Tuning a nanobody against a Bacillales thioredoxin family protein

The target is a thioredoxin family protein from Bacillales, or possibly one domain of it: MNEWTKEQFLKRLEKGDSGTLYLYTPLCGTCKVAGKMVEVLHEMFPKLSMGKADVNYLPDLAGKFQIESVPCLLLFKNGEVIEKIYAFYSVPFLYEKLTSL

The starting binder is a nanobody (VHH) of 124 residues: QVQLVESGGGLVQPGGSLRLSCAASGFTFSEYIMNWVRQPPGKGLEWVSGIAPEQVIAVYADSVEGRFTIIRDNDKKMVYLQMTSLKTEDTAVYYCAKDAGVKGRSWEYGFDHEGQGTQVTVSS

The predicted pose of the binder on its target:
């Protein structure tokens, strides 16, 4: 997955894209596992806009969407953030979430 | 109530091997990322390894990659850490940790541990 800046993410919302933003920090061990799960999904959903970002570089965005912890998966549909996922559970669980996008 | 019970620690010489076990109960084990974390003497917690519900999705800290293997058994609700080529710097109390799966975790050092851990001492 590509690393996104705040501006790149917001531009995709302005274009009416659907997809995910994966939020992490480099020191978060659970984020390494969750990130690998999202990479598997990225290969399954080539038409979705899927990116990642270190939340430490996105303080305004973290505030706006009330990001309380990492790992976090933001789901957006038709240019709108519709869901925040903190409990990743399993790849099948996340797969079902992404099929509705 | 969530319970995680670690075992299998002990005293071992450098280059030795140990297998740690973690018995889980009180939650739907097969639905959570599981982790091993450790606390070296006089230091904070550091993440060692994690594994998704899918066994093939396992990740390791650089300091242990190639030496440690995380394994889970969803039917028995067990997670293991197979340690080989142990070094003195691996000396620590080892904890297994459930992915919190809830709000309120700090995005820095966001570990939960539920048990008392198991001591691993690597010394001549």
């Amino acid at each position: 997955m590509n690393e996104w800046t705040k501006e790149q993410f917001l531009k995709r919302l302005e274009k009416g894209d659907s997809g995910t933003l994966y939020l992490y920090t480099p020191l978060c061990g659970t984020c390494k596992v969750a990130g690998k799960m999202v990479e598997v999904l990225h290969e399954m959903f080539p038409k979705l806009s899927m990116g990642k970002a270190d939340v430490n570089y996105l303080p305004d965005l973290a505030g706006k969407f009330q990001i309380e912890s990492v790992p976090c998966l933001l789901l957006f549909k038709n240019g709108e953030v519709i869901e925040k996922i903190y409990a990743f559970y399993s790849v099948p669980f996340l797969y079902e979430k992404l099929t509705s996008l | 109530q969530v319970q995680l019970v670690e075992s299998g620690g002990g005293l071992v010489q450098p280059g030795g091997s140990l297998r740690l076990s973690c018995a889980a109960s009180g939650f739907t084990f097969s639905e959570y990322i599981m982790n091993w974390v450790r606390q070296p003497p006089g230091k904070g917690l550091e993440w060692v390894s994690g594994i998704a519900p899918e066994q093939v999705i396992a990740v390791y800290a650089d300091s242990v990659e190639g030496r440690f293997t995380i394994i889970r058994d969803n039917d028995k609700k067990m997670v293991y850490l197979q340690m080989t080529s142990l070094k003195t710097e691996d000396t620590a109390v080892y904890y297994c940790a459930k992915d919190a799966g809830v709000k309120g975790r700090s995005w820095e050092y966001g570990f939960d541990h539920e048990g008392q851990g198991t001591q691993v001492t690597v010394s001549s």

Residues are numbered sequentially along each chain, not by an antibody scheme. All structures and binding outcomes here are in silico predictions, not measurements.

The site centers on a target helix that presents Thr30, the hydrophobic Val33, Ala34 and Met37, and the positively charged Lys32 and Lys36. The binder's Ile33, Trp47, Ala52, Ile57 and Val59 lie along it. Binder Tyr32, Pro53 and Glu54 meet the target's Tyr89 to Val91 stretch. Binder Trp107 lies against a loop patch that includes target Val55 and Ile67 to Val70, and binder Tyr109 rests on target Leu27. Each round changes the parent sequence, meaning the best design so far, and is compared with it.

1. The changes p.Gly50Ile and p.Ile57Phe are together computed to be strongly unfavorable. In the parent sequence, Gly50 grazes target Val33, and Ile57 rests against target Lys36 and Met37. The variant cannot be placed reliably on the target, so its contacts are unknown. Added bulk may crowd the helix, but neither change can be blamed alone. Both are dropped.

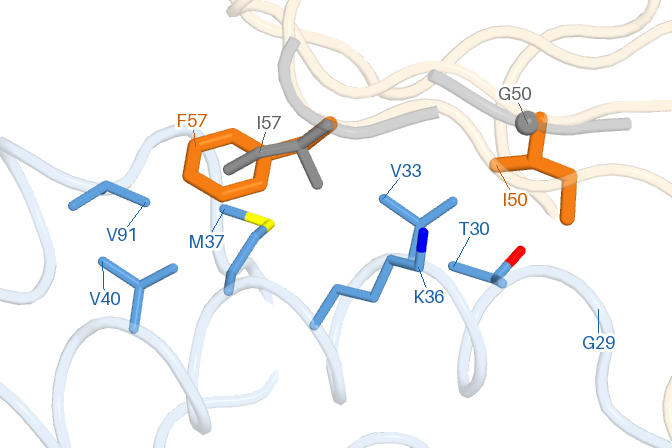
The changes p.Gly50Ile and p.Ile57Phe near target Val33, Lys36 and Met37, with old side chains gray, new ones orange and target residues blue. Throughout, dashed lines are the polar contacts of just the one model drawn; only those that persist from model to model count as bonds in the text.

2. With p.Val59Glu and p.Gly104Leu, the nanobody is predicted to bind more tightly. Glu59 keeps the valine's contacts with target Lys32, Val33 and Lys36 and adds a salt bridge to Lys36. Gly104 only brushes target Glu68 and Ser69, whereas Leu104 settles against target Val55 and Ile67 to Val70, with a backbone-to-backbone hydrogen bond to Glu68. Binder Trp107 gives up part of that patch. Elsewhere, binder Tyr60 and Asp62 gain polar contacts with target Lys32, and binder Ala100 gains a backbone hydrogen bond to target Thr30. Charge pairing and hydrophobic burial could both contribute, though their shares cannot be separated. Both changes enter the parent sequence.

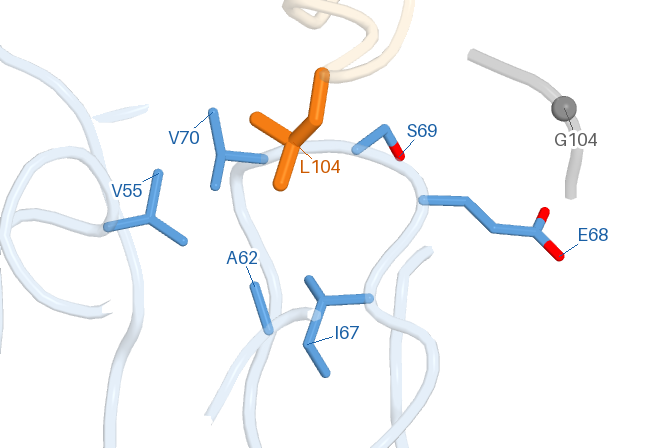
The change p.Gly104Leu among target Val55, Ile67, Glu68 and Val70, with the old binder laid onto the new pose.

3. The pair p.Glu54Asp and p.Val102Tyr has a negative predicted effect. Glu54 lies against target Val91 and hydrogen bonds to its backbone, while the shorter Asp54 holds no lasting contact. Tyr102 keeps the valine's contact with target Cys28 and its backbone bond to Val70, and adds packing against target Leu27 and Val70. Along the helix, binder Trp47 gains contact with target Thr30, but binder Ile33, Asn35 and Ala58 lose contacts. This round cannot say which change is responsible, and neither is kept.

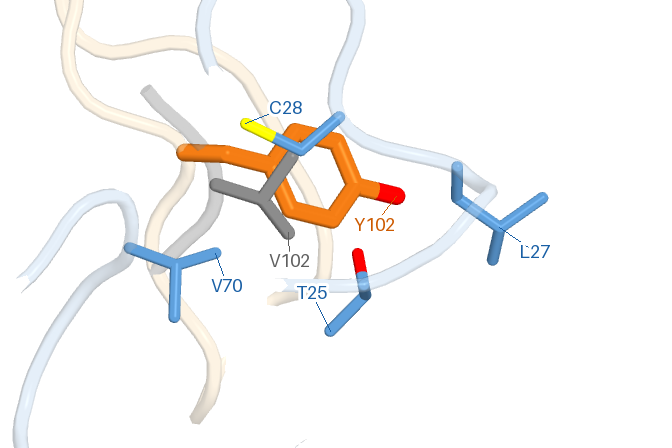
The change p.Val102Tyr beside target Thr25, Leu27, Cys28 and Val70.

4. With p.Glu54Met and p.Tyr109His, predicted binding is reduced. Methionine lacks the carboxylate that bonds to target Val91 and finds no stable partner. Tyr109 here contacts target Cys28 and hydrogen bonds to the Gly29 backbone, whereas the smaller histidine only skims target Leu27. Binder Pro53 also slips off target Tyr89. Any of these losses might matter, and the parent sequence stays.

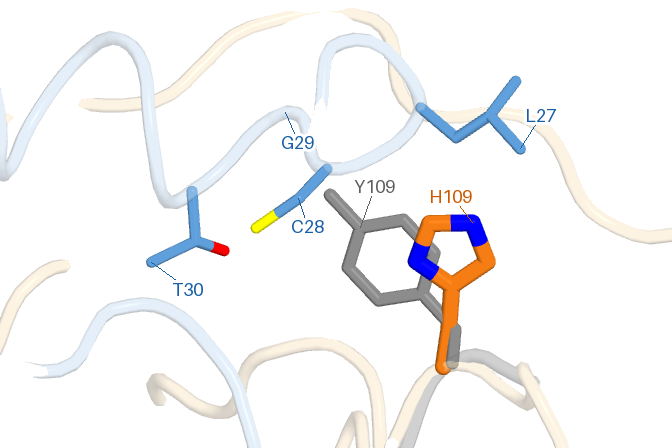
The change p.Tyr109His beside target Leu27, Cys28, Gly29 and Thr30.

5. On its own, p.Glu54Asp is expected to hurt binding. The link to target Val91 disappears again, as does the backbone hydrogen bond from binder Ala58 to target Lys36. Aspartate keeps the charge but is one methylene shorter, which suggests that reach matters in this parent sequence. This change could account for round 3, leaving the effect of Tyr102 unresolved. Glu54 stays.

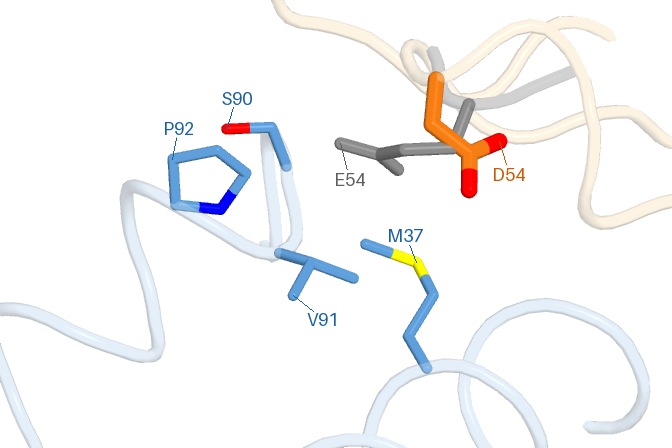
The change p.Glu54Asp near target Met37, Ser90, Val91 and Pro92.

6. The change p.Ala100Gly is computed to be favorable. Ala100 makes a backbone hydrogen bond to target Thr30, while Gly100 only brushes target Thr30 and Pro71. Binder Asn35 loses its bond to Thr30 as well. The contacts therefore do not explain the gain, although glycine may let the loop adopt a less strained shape. Gly100 joins the parent sequence.

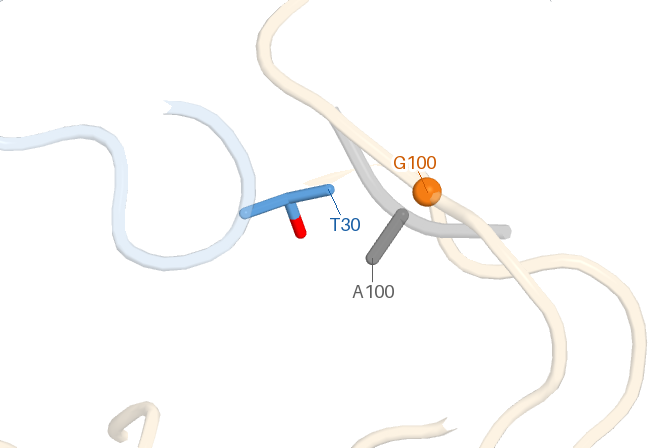
The change p.Ala100Gly next to target Thr30.

7. With p.Pro53Leu, the nanobody is predicted to bind much more weakly. Pro53 sits against target Tyr89 and Ser90, but leucine keeps only Ser90. Binder Tyr32 also leaves Tyr89, and binder Glu31 makes contact there instead. The compact, rigid proline probably both fits the aromatic ring and holds its own loop in shape, so a larger hydrophobic side chain is a poor substitute. Pro53 is retained.

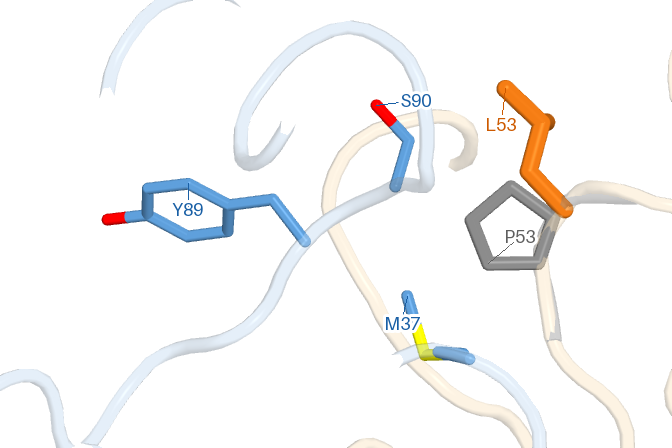
The change p.Pro53Leu near target Met37, Tyr89 and Ser90.

8. The change p.Glu54Asp, now alongside Gly100, leaves predicted binding essentially unchanged. Asp54 again loses target Val91, and binder Ala58 and Asp62 lose their bonds to the target's lysines. This time, binder Asp99, Val102 and Tyr109 gain contacts with target Thr30, Val70 and Gly29, respectively, which may compensate. The cost of shortening Glu54 thus seems to depend on the rest of the binder. The change is not adopted.

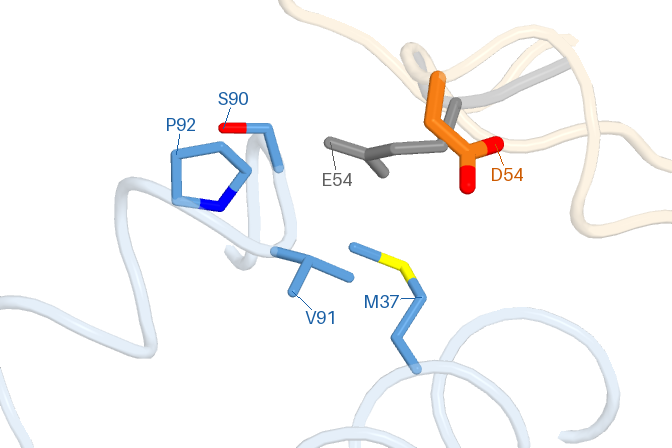
The change p.Glu54Asp beside target Met37 and Ser90 to Pro92.

9. The predicted effect of p.Tyr109Lys is about neutral. Tyr109 now hydrogen bonds to the backbone of target Leu27 and rests on Cys28, while lysine merely grazes Leu27. Binder Asn35 regains its bond to target Thr30. Either that offsets the loss or the tyrosine's contacts contribute little here. The parent sequence keeps Tyr109.

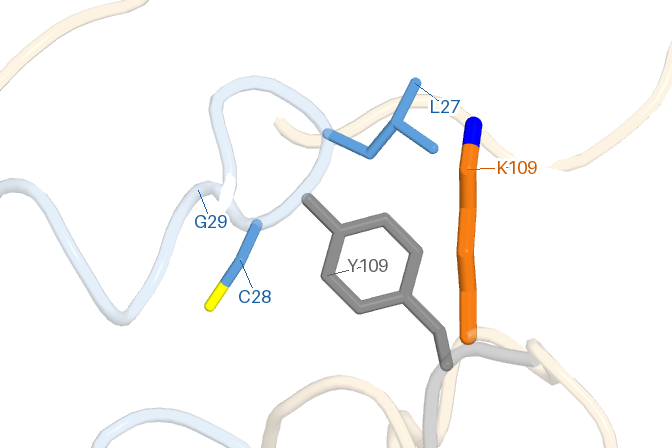
The change p.Tyr109Lys beside target Leu27, Cys28 and Gly29.

10. The change p.Gly100Tyr is computed to be unfavorable. Where glycine makes only light contact, Tyr100 restores the backbone hydrogen bond to target Thr30, and the bond from binder Asn35 returns too. Binder Tyr109, however, loses target Cys28. Alanine and tyrosine both make the Thr30 bond and both fare worse than glycine, suggesting that small size or backbone freedom matters more. Gly100 stays.

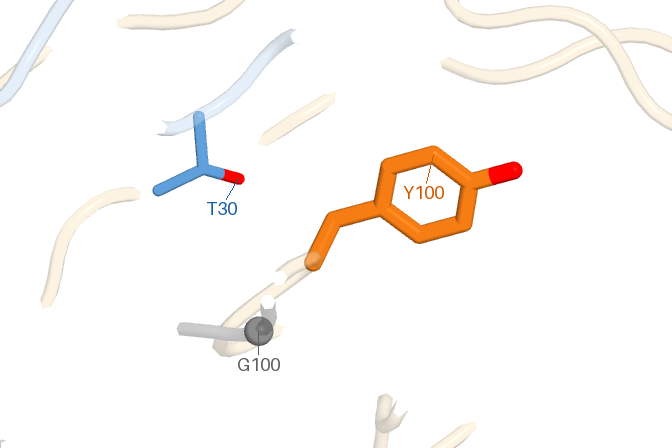
The change p.Gly100Tyr next to target Thr30.

11. With p.Glu31Lys, predicted binding is about unchanged. Glutamate and lysine alike only skim target Tyr89 and Ser90. Tolerance of a charge reversal fits a position at the rim of the interface with no charged partner. The change is not carried forward.

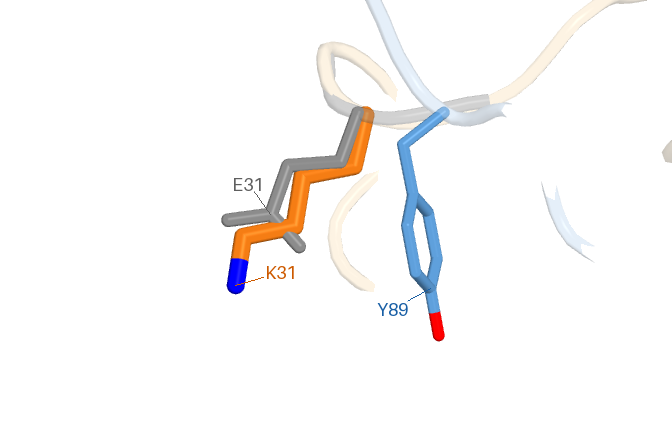
The change p.Glu31Lys near target Tyr89.

12. Together, p.Arg105Lys and p.Tyr109Trp are expected neither to help nor to hurt appreciably. Arg105 has only a glancing contact with target Glu68, which lysine does not maintain. Trp109 trades the tyrosine's hydrogen bond and packing for light contact with target Leu27 to Gly29, and binder Asp62 loses its salt bridge to target Lys32. As in round 9, position 109 appears fairly tolerant. Neither change is kept.

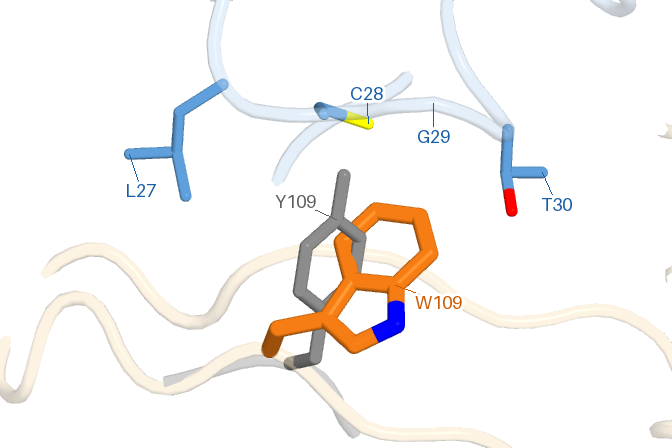
The change p.Tyr109Trp beside target Leu27 to Thr30.

13. The combination of p.Glu54Asn and p.Asp99Ile has a strongly negative predicted effect. Asn54 loses the glutamate's hold on target Val91, and Ile99 loses the aspartate's faint contacts with target Thr30 and Ala87. Since losing Val91 is tolerated in round 8, these contacts hardly explain so large a drop. Asp99 may help organize its loop, but neither change is tested alone. Both are discarded.

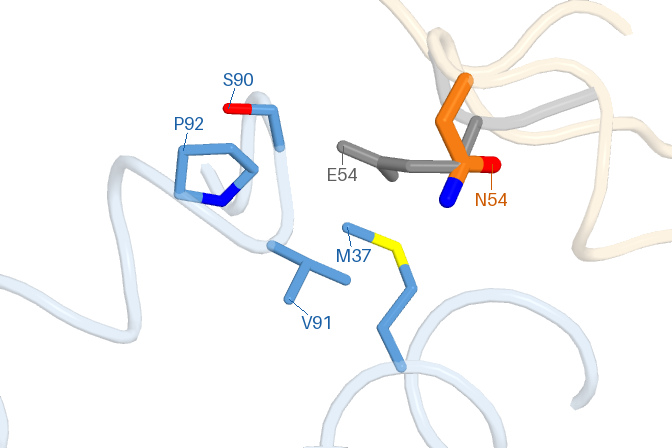
The change p.Glu54Asn near target Met37, Ser90, Val91 and Pro92.

14. With p.Gly101Ala, predicted binding is improved. Gly101 lightly touches target Cys28, Thr30, Val70 and Pro71, and alanine is similarly loose against target Ser69, Val70 and Pro71. The gains appear nearby: binder Asn35 and the backbone of binder Asp99 hydrogen bond to target Thr30, and binder Tyr109 settles onto target Gly29. The added methyl group may steady the loop and so position its neighbors. Ala101 enters the parent sequence.

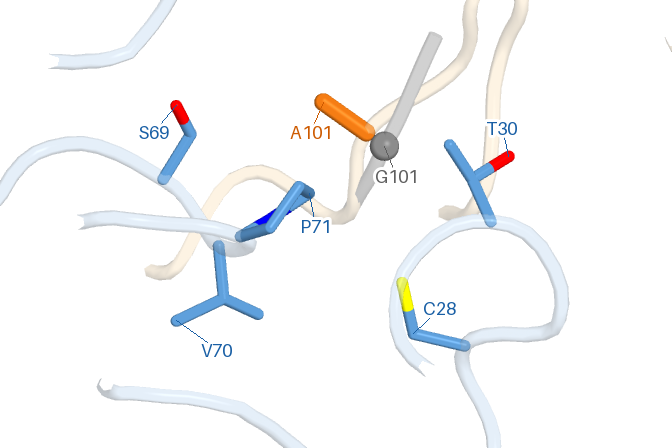
The change p.Gly101Ala among target Cys28, Thr30, Ser69, Val70 and Pro71.

15. The change p.Glu59Gln is computed to be roughly neutral. Glutamine preserves the packing against target Lys32, Val33 and Lys36, but the salt bridge to Lys36 goes, along with binder Ala58's backbone bond to that lysine. The charge seems dispensable, which hints, without proving it, that Leu104 matters more in round 2. Glu59 remains.

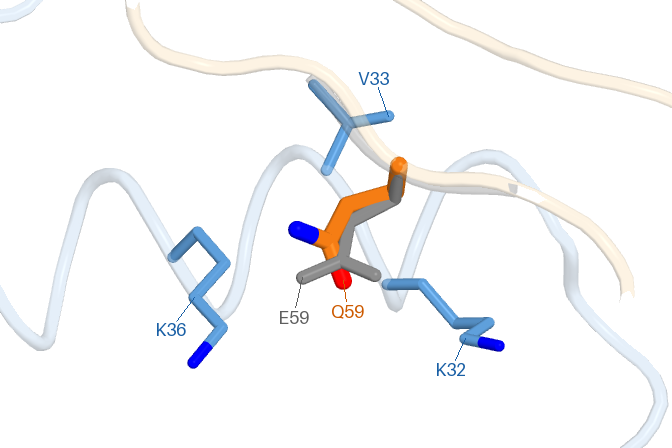
The change p.Glu59Gln against target Lys32, Val33 and Lys36.

16. With p.Ala52Leu, predicted binding is sharply reduced. Ala52 contacts target Met37, and leucine reaches Val33 as well. Binder Glu59 and Tyr109 gain polar contacts, but binder Ile33 and Asn35 lose target Thr30, and binder Pro53 loses target Tyr89. The larger side chain probably acts as a wedge that disturbs the surrounding fit. Ala52 is retained.

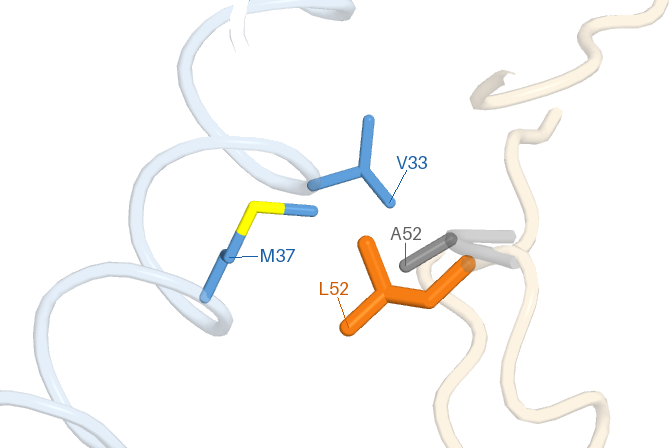
The change p.Ala52Leu against target Val33 and Met37.

The best design is the one from round 14, carrying p.Val59Glu, p.Ala100Gly, p.Gly101Ala and p.Gly104Leu. Its interface is modelled with confidence, and it is predicted to bind far more tightly than the starting nanobody.

Its sequence is: QVQLVESGGGLVQPGGSLRLSCAASGFTFSEYIMNWVRQPPGKGLEWVSGIAPEQVIAEYADSVEGRFTIIRDNDKKMVYLQMTSLKTEDTAVYYCAKDGAVKLRSWEYGFDHEGQGTQVTVSS

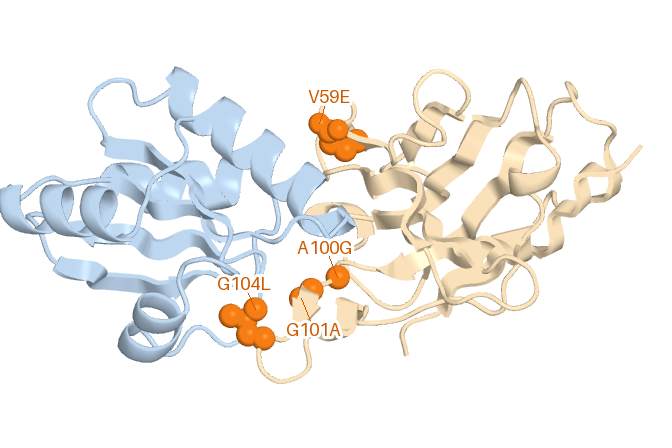
The whole final complex, with the target pale blue, the binder pale orange and the side chains that differ from the start as orange spheres.

Against this target, the predictions favor a close fit along the helix. Binder Ile33, Trp47, Ile57 and a small Ala52 supply nonpolar packing, while glutamate or glutamine at position 59 lies against target Lys32 and Lys36. At the target's Tyr89 to Val91 stretch, they favor a rigid proline at binder position 53 and a glutamate at 54 long enough to reach the Val91 backbone, although aspartate is tolerated in one background.

At the target's loop patch, the favored design places hydrophobic Val102 and Leu104 where they can both bury their side chains and pair their backbones with target Val70 and Glu68. Leading into them, the predictions prefer glycine at binder position 100 and alanine at 101. Binder positions 31, 105 and 109 appear more forgiving, at least for the substitutions tried alongside Gly100.

The predictions argue against added bulk at binder positions 52 and 100 and against replacing Pro53. On evidence from paired changes only, they also discourage enlarging positions 50 and 57 together or removing the acids at 54 and 99 together. Extra contacts alone do not ensure better predicted binding, so judge each change by what happens to the whole interface.